Mutations in a minibinder against a Paenibacillus death domain-containing protein

The target is a death domain-containing protein from Paenibacillus, possibly a single domain of it.

Target sequence: MTNQVKLSQYSAILLEHARRYGVTEEEILAALRTGDLTAFTKAEREHYSYETFLSYAKEHGEELERAIQDGYRITFNTNNGLKNWIAITFNLTPGKDFNAAEGLVDRLVLSEEQAEKLREALASNWHVAEESDTADGYIELTLRLQGMS

Starting binder: DVEREVDLLLRVASPAELRDFYADFFGNERLGKAFARVLKSGKREDFVRFFRRDAADYLRSFLRQLAAEKARR

In silico complex, binder last:
């Protein structure tokens, strides 16, 4: 906990979106070193902008290099932010591959590796309320917002 | 009611928390582009117009979650 890198959901989603669209770890780390965001052009599909990706992280003390190398926990997840992070990170479609509603994500079926990434990254305003093994060796999870009935 | 909720948002959300609200619109091109313009302008009237027209439910949901998080801290 105390050594864990924390990212806003803004930074976390943009990082995972970049990864999904082929921006390599080497390219991301080079951008951190140089300030050059050219490699992110391939991930700037339509409504995803990387213009402030580095400056936002710097302004808010987010250690992007450590997050990439060691993993991260999200500081705070909204319902939609968590839905979007899951969709992009695991290449899933909300409403088809999992259910997301106010204070609840369920029917979320992940591999063991994906589930471990989720447990590490999930903001503390949420928790894993249930998990069970599926017949196929995947893990089905239920996530709930803390402090809501 | 939207005006009061926007006033509350702008009073209680830090700049970082307000940027996190933008993440709620990822995957929705029209709303994401519109909210990006509102964030850039920073004008109260633009927030009111945006949420009143297209996104009142997003605002209410975000405010509930932000309030719960602040109470938890």
């Amino acid at each position: 906990m105390t050594n864990q890198v924390k990212l806003s959901q803004y930074s976390a989603i943009l990082l995972e979106h970049a990864r999904r669209y082929g921006v390599t770890e080497e390219e991301i780390l080079a951008a951190l070193r140089t300030g050059d965001l050219t490699a992110f052009t391939k991930a700037e599909r339509e409504h995803y902008s990387y213009e402030t990706f580095l400056s936002y992280a710097k302004e808010h003390g987010e250690e992007l290099e450590r997050a990439i190398q060691d993993g991260y926990r999200i500081t705070f997840n909204t319902n939609n932010g968590l839905k979007n992070w899951i969709a992009i990170t695991f290449n899933l479609t909300p409403g088809k591959d999992f259910n997301a509603a106010e204070g609840l994500v369920d029917r979320l079926v992940l591999s063991e590796e994906q589930a471990e990434k989720l447990r590490e990254a999930l903001a503390s305003n949420w928790h894993v309320a249930e998990e069970s093994d599926t017949a196929d060796g995947y893990i089905e999870l239920t996530l709930r917002l803390q402090g809501m009935s | 009611d939207v005006e009061r909720e926007v006033d509350l948002l702008l009073r209680v959300a830090s700049p970082a928390e307000l940027r996190d609200f933008y993440a709620d619109f990822f995957g929705n091109e029209r709303l994401g582009k519109a909210f990006a313009r509102v964030l850039k302008s920073g004008k109260r009237e633009d927030f009111v117009r945006f949420f009143r027209r297209d996104a009142a439910d997003y605002l209410r949901s975000f405010l509930r979650q932000l309030a719960a998080e602040k109470a938890r801290r």

All structures and outcomes here come from computation, and none reflects a measured affinity.

Problem: The starting binder is the first parent. How does a mutation from E to D at position 69, in its helix 5, compare?

Solution: Predicted binding is essentially unchanged, so the parent stays. Aspartate keeps the negative charge on a shorter side chain and still reaches target F76. Elsewhere, binder F26 meets target H47 and binder K33 forms a salt bridge with target E46, without a net benefit.

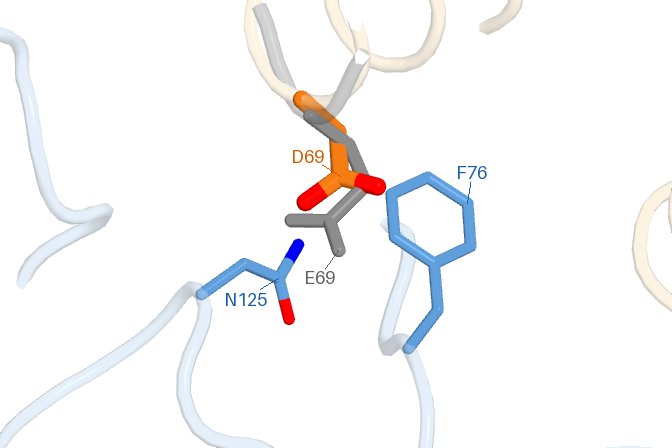
E to D at position 69 beside target F76 and N125, with the old side chain gray, the new one orange and target residues blue. Throughout, dashed lines are the polar contacts of just the one model drawn; the discussion ignores those that don't recur across predictions.

Problem: What follows from changing R to I at position 72, near the end of helix 5?

Solution: The mutant ranks far lower. The parent's arginine hydrogen-bonds to target S124 and lies against both it and N125. Isoleucine is shorter and has no side-chain donor, which may explain why the binder can no longer be placed reliably.

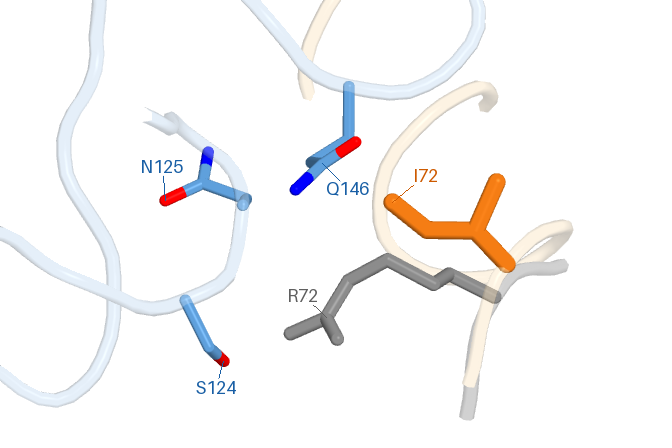
R to I at position 72, with target S124, N125 and Q146.

Problem: How does A to L at position 23, in helix 2, fare?

Solution: Predicted binding is greatly reduced. Alanine sits against target Q9 while its backbone hydrogen-bonds to target N84. With leucine, no dependable arrangement emerges, suggesting that the helix lies too close to the target here to admit a bulky branch.

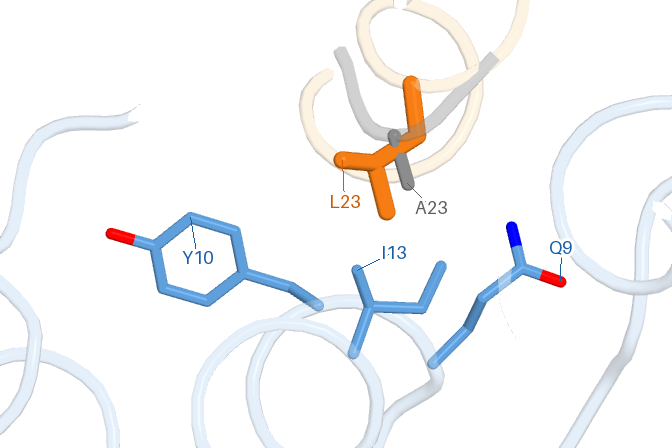
A to L at position 23, with target Q9, Y10 and I13.

Problem: Back in helix 5, what is the effect of R to E at position 72?

Solution: This mutant falls far below the parent, and its placement is uncertain. Glutamate is polar, but it reverses the charge and cannot donate a hydrogen bond, so it is probably a poor substitute for arginine beside target S124.

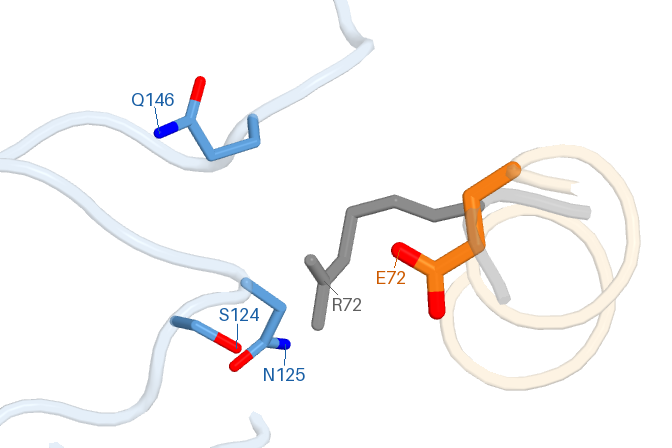
R to E at position 72, overlaid on the parent's pose near target S124, N125 and Q146.

Problem: Where does R to N at position 72 rank?

Solution: It ranks far lower, again without a trustworthy model of the complex. Asparagine can donate hydrogen bonds, so that ability alone seems insufficient. Engaging target S124 and N125 may take arginine's length, its charge or both.

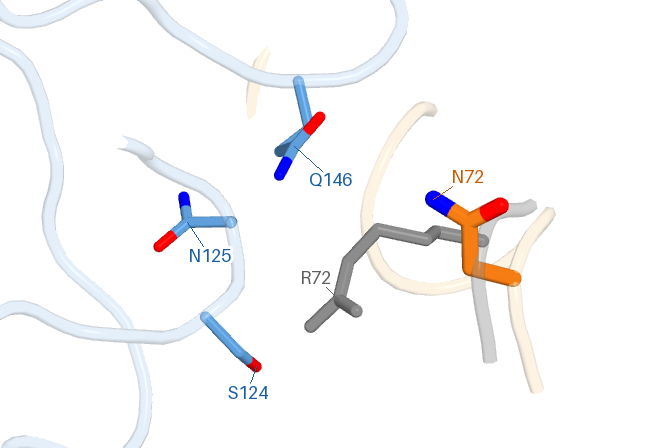
R to N at position 72, overlaid on the parent's pose near target S124, N125 and Q146.

Problem: What happens with F to T at position 62, earlier in helix 5?

Solution: Predicted binding is reduced. The phenylalanine ring rests on target T78, whereas the smaller threonine finds no lasting partner. Helix 2 is affected too: despite some new contacts, binder Y22 leaves target Y10 and binder A23 loses its hydrogen bond to target N84. The ring may help seat both helices.

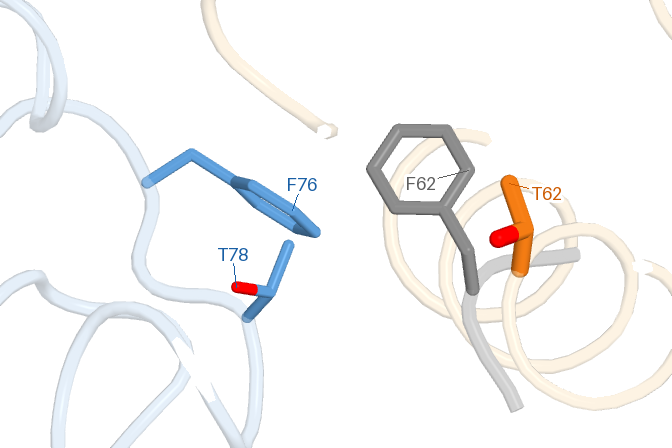
F to T at position 62, with target F76 and T78.

Problem: How does D to E at position 54, in a binder loop, compare with the parent?

Solution: The mutant ranks higher and becomes the parent. Neither acidic residue touches the target consistently. Binder A23 trades its contact with target Q9 for one with Y10, but the contacts do not clearly explain the gain.

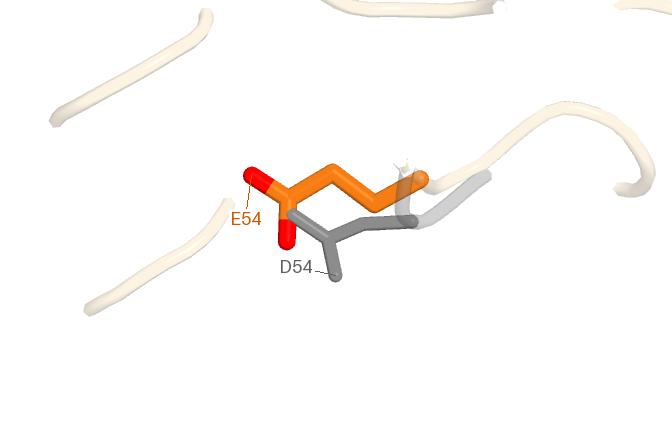
D to E at position 54, with no target residue near enough to draw.

Problem: With binder E54 carried forward, what does E to F at position 69 do?

Solution: Predicted binding drops sharply. An aromatic ring could in principle stack with target F76, yet this one loses the contact that glutamate makes. The binder shifts, taking its R19 away from target Y10 and Y56 and breaking the backbone hydrogen bond from its D20 to target Q9.

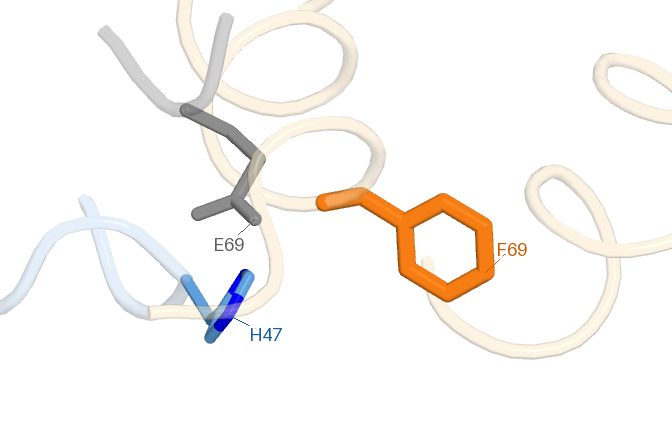
E to F at position 69, with the parent overlaid on the new pose and target H47 drawn.

Problem: What is the outcome of E to N at position 69?

Solution: The mutant ranks far lower. The parent's glutamate lies against target F76, but with the shorter, neutral asparagine the binder has no reliable position. Lost charge or reach could contribute, although the parent shows no salt bridge here to explain the drop.

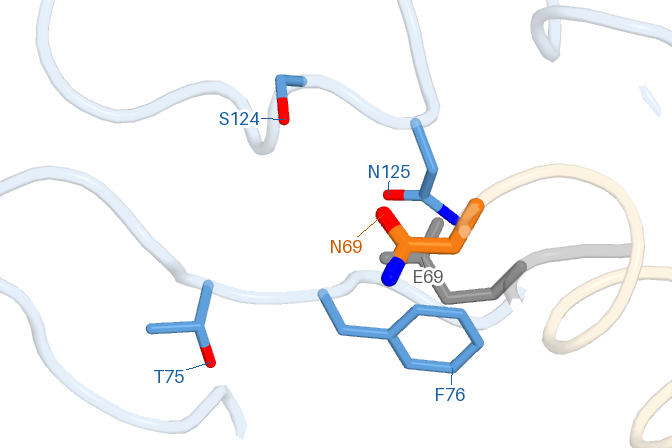
E to N at position 69, with target T75, F76, S124 and N125.

Problem: How does the binder respond to F to M at position 26, in helix 2?

Solution: Its predicted binding is reduced. Phenylalanine nestles among target Y10, I13, L14, H47 and Y48. Methionine keeps I13, L14 and Y48, and the backbone hydrogen bond moves from target N84 to H47. A flexible hydrophobic chain apparently fills this partly aromatic pocket less well than a broad ring.

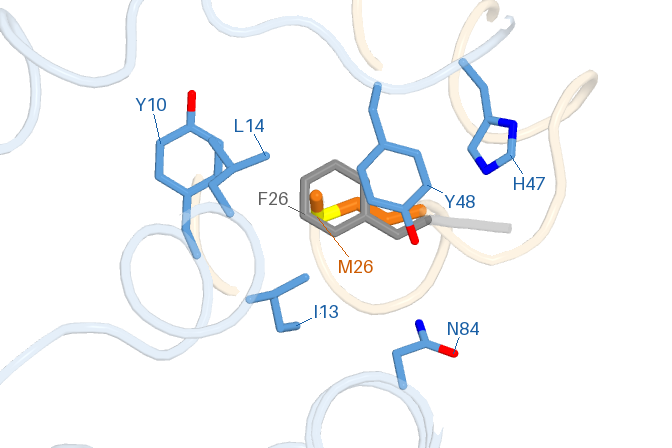
F to M at position 26, with target Y10, I13, L14, H47, Y48 and N84.

Problem: What comes of G to P at position 27, in the loop after helix 2?

Solution: The mutant lands far below the parent. Glycine's backbone hydrogen-bonds to target H47, while the proline version yields no credible complex. Proline restricts backbone angles and lacks an amide hydrogen, and either property could disrupt this turn.

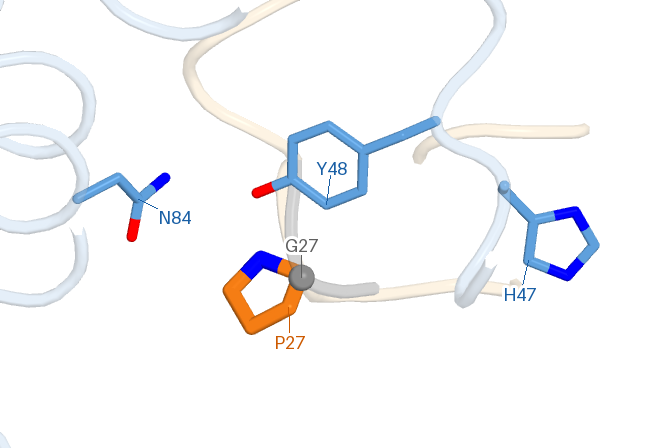
G to P at position 27, with target H47, Y48 and N84.

Problem: And what of Y to P at position 58, in helix 5?

Solution: It ranks about level with the parent, which is retained. Tyrosine only grazes target N80, and proline has no persistent contact. Binder D24 gains hydrogen bonding to target N80, while binder A23, Q65 and R72 give up some interactions. Proline may be tolerated because it comes early in the helix, where it costs least.

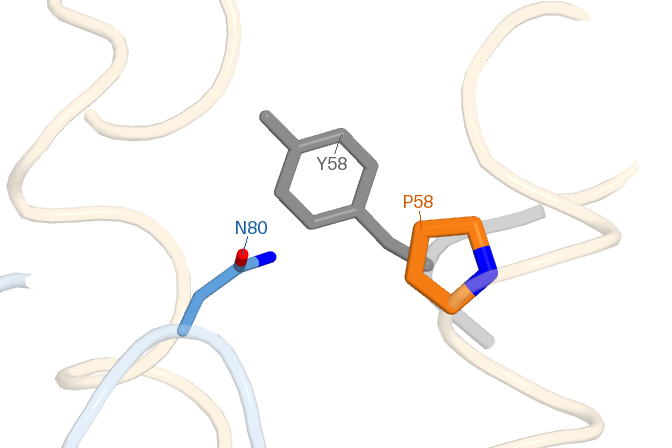
Y to P at position 58, with target N80.

Problem: How does Y to A at position 22, in helix 2, affect the design?

Solution: Predicted binding is greatly reduced. The binder's tyrosine leans on target Y10, which alanine fails to reach, and binder A23 also loses touch with that ring. New contacts elsewhere do not compensate, suggesting that covering target Y10 matters.

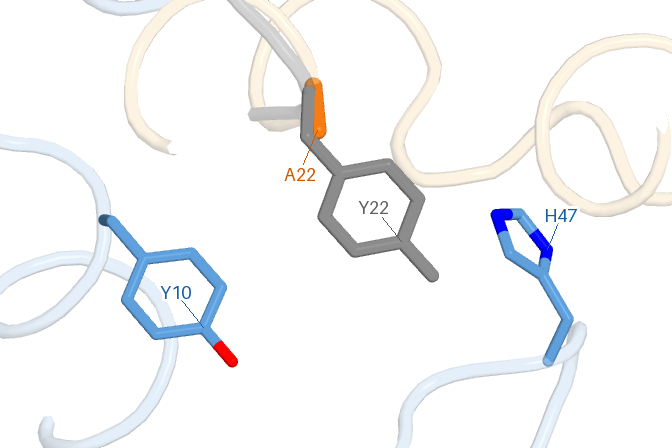
Y to A at position 22, with target Y10 and H47.

Problem: Where does R to L at position 72 stand against the parent?

Solution: It ranks far lower and cannot be positioned with confidence. In this parent, arginine hydrogen-bonds to both the backbone and side chain of target S124 and touches N125. Leucine's hydrocarbon side chain probably has little to offer that polar loop.

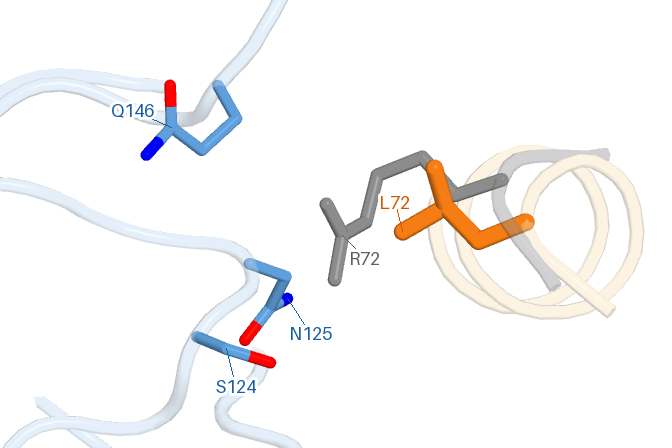
R to L at position 72, overlaid on the parent's pose near target S124, N125 and Q146.

Problem: What does E to D at position 69 do in the parent carrying E54?

Solution: Predicted binding is greatly reduced, although the same mutation is neutral in the starting binder. Aspartate keeps target F76 and adds N125, while binder A23 loses its backbone hydrogen bond to target N84. These modest differences hardly account for the drop. A result in one parent need not transfer to another.

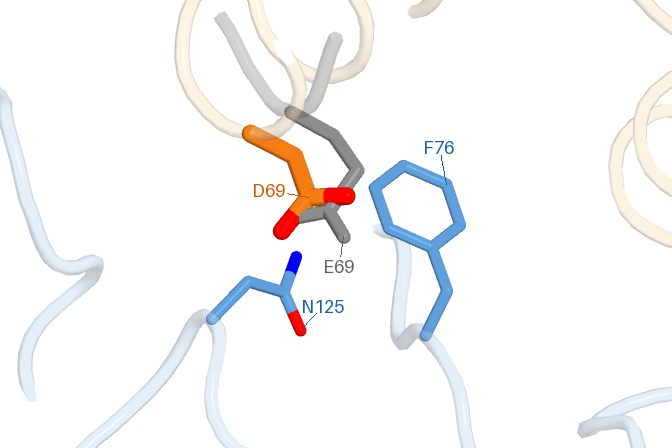
E to D at position 69, with target F76 and N125.

Problem: What is the effect of G to A at position 32, in helix 3?

Solution: The mutant ranks far higher and is the new parent. Glycine scarcely reaches target H47, whereas alanine's methyl group rests against it. Neighbouring binder K33 gains a salt bridge with target E46, though binder F26 loses its backbone hydrogen bond to target N84. Alanine plausibly both fills a small gap and steadies the helix.

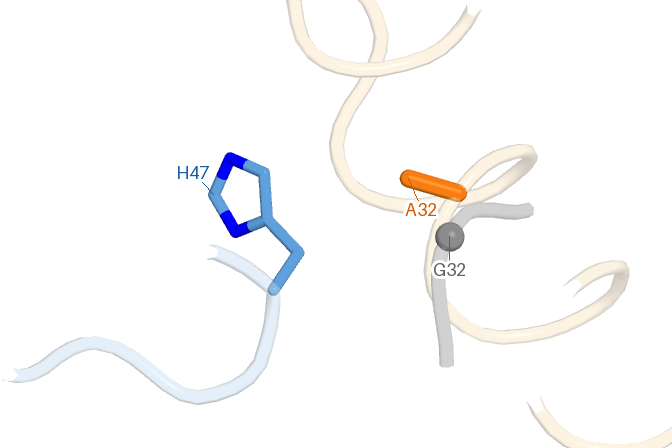
G to A at position 32, with target H47.

Problem: The parent now carries A32 and E54. How does R to Y at position 19, in helix 2, fare?

Solution: Predicted binding improves, and the mutation is kept. Tyrosine preserves arginine's contact with target Y10 and Y56 but gives up its hydrogen bonds to target Y10 and T52. A ring may suit this aromatic patch better. Other shifts could also contribute: binder K40 forms a salt bridge with target E51 and binder D20 reaches target F76, though binder D20 and D24 lose hydrogen bonds to the target backbone.

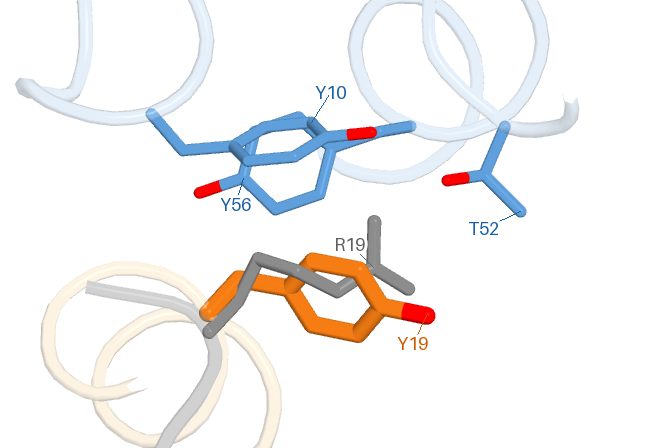
R to Y at position 19, with target Y10, T52 and Y56.

Problem: With binder Y19 in place, what follows from K to R at position 33, in helix 3?

Solution: Predicted binding is about the same, so lysine stays. Both long, positive side chains lie against target H47, and they appear interchangeable here.

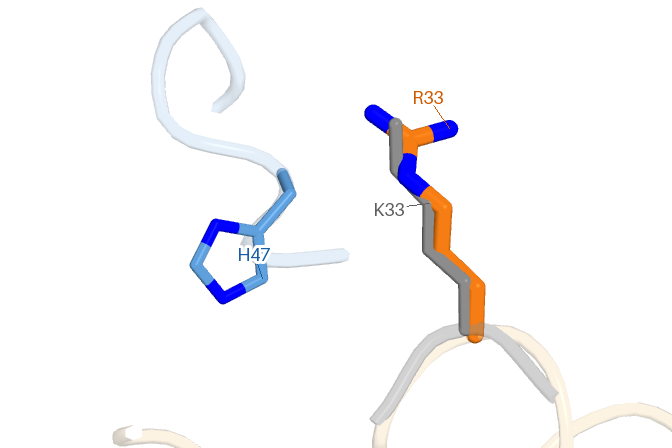
K to R at position 33, with target H47.

Problem: How does E to A at position 69 compare with this parent?

Solution: The mutant ranks lower. Alanine still touches target F76, but binder R72 loses its packing against target S124 and N125 and meets Q146 instead. Glutamate, about a helical turn away, may help orient that arginine.

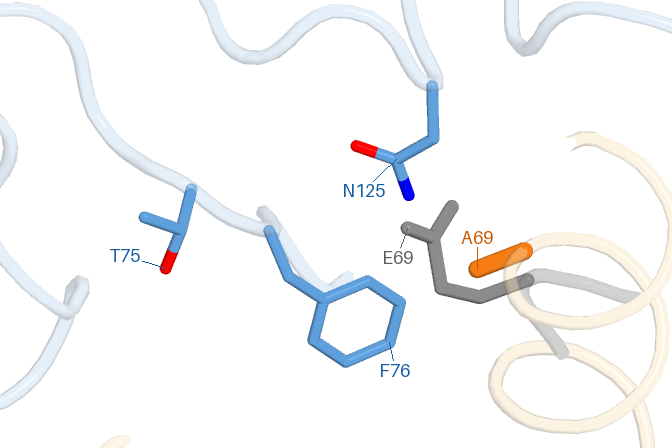
E to A at position 69, with target T75, F76 and N125.

The best design combines D to E at position 54, G to A at position 32 and R to Y at position 19. It ranks far higher than the starting binder, and its interface is predicted with confidence.

Final binder: DVEREVDLLLRVASPAELYDFYADFFGNERLAKAFARVLKSGKREDFVRFFRREAADYLRSFLRQLAAEKARR

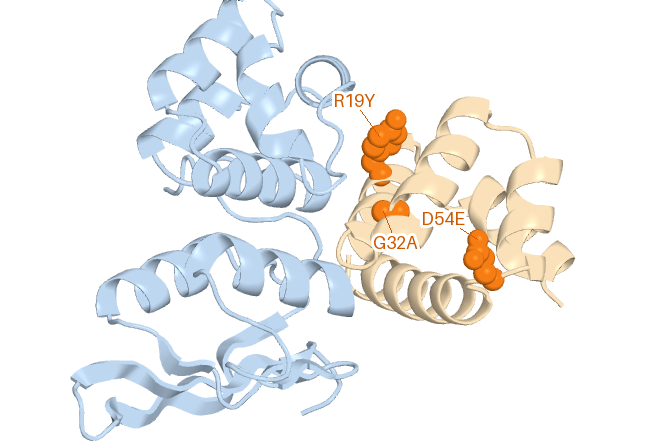
The whole final complex, with the target pale blue, the binder pale orange and the side chains that differ from the start as orange spheres.

The predictions favor a binder whose helix 2 covers the target's aromatic and hydrophobic surface with rings: tyrosine at 19 against target Y10 and Y56, tyrosine at 22 against target Y10, and phenylalanine at 26 among target Y10, I13, L14 and Y48. Close approaches call for small residues, with alanine at binder position 23, glycine in the turn at 27 and alanine rather than glycine at 32. Either lysine or arginine serves at 33, and glutamate is preferred to aspartate at 54 for reasons that remain unclear.

Along helix 5, the models favor phenylalanine at 62 against target T78, glutamate at 69 beside target F76, and arginine at 72 reaching target S124 and N125. Binder D20, D24 and Q65 add hydrogen bonds, and binder K40 and R64 pair with target E51 and E102, although no mutant tests these positions.

The changes to avoid, as far as predicted binding goes, are removing the binder's rings at 22, 26 or 62, adding bulk at 23, putting proline at 27, and replacing its E69 or R72. Even aspartate at 69 is tolerated only in the starting binder.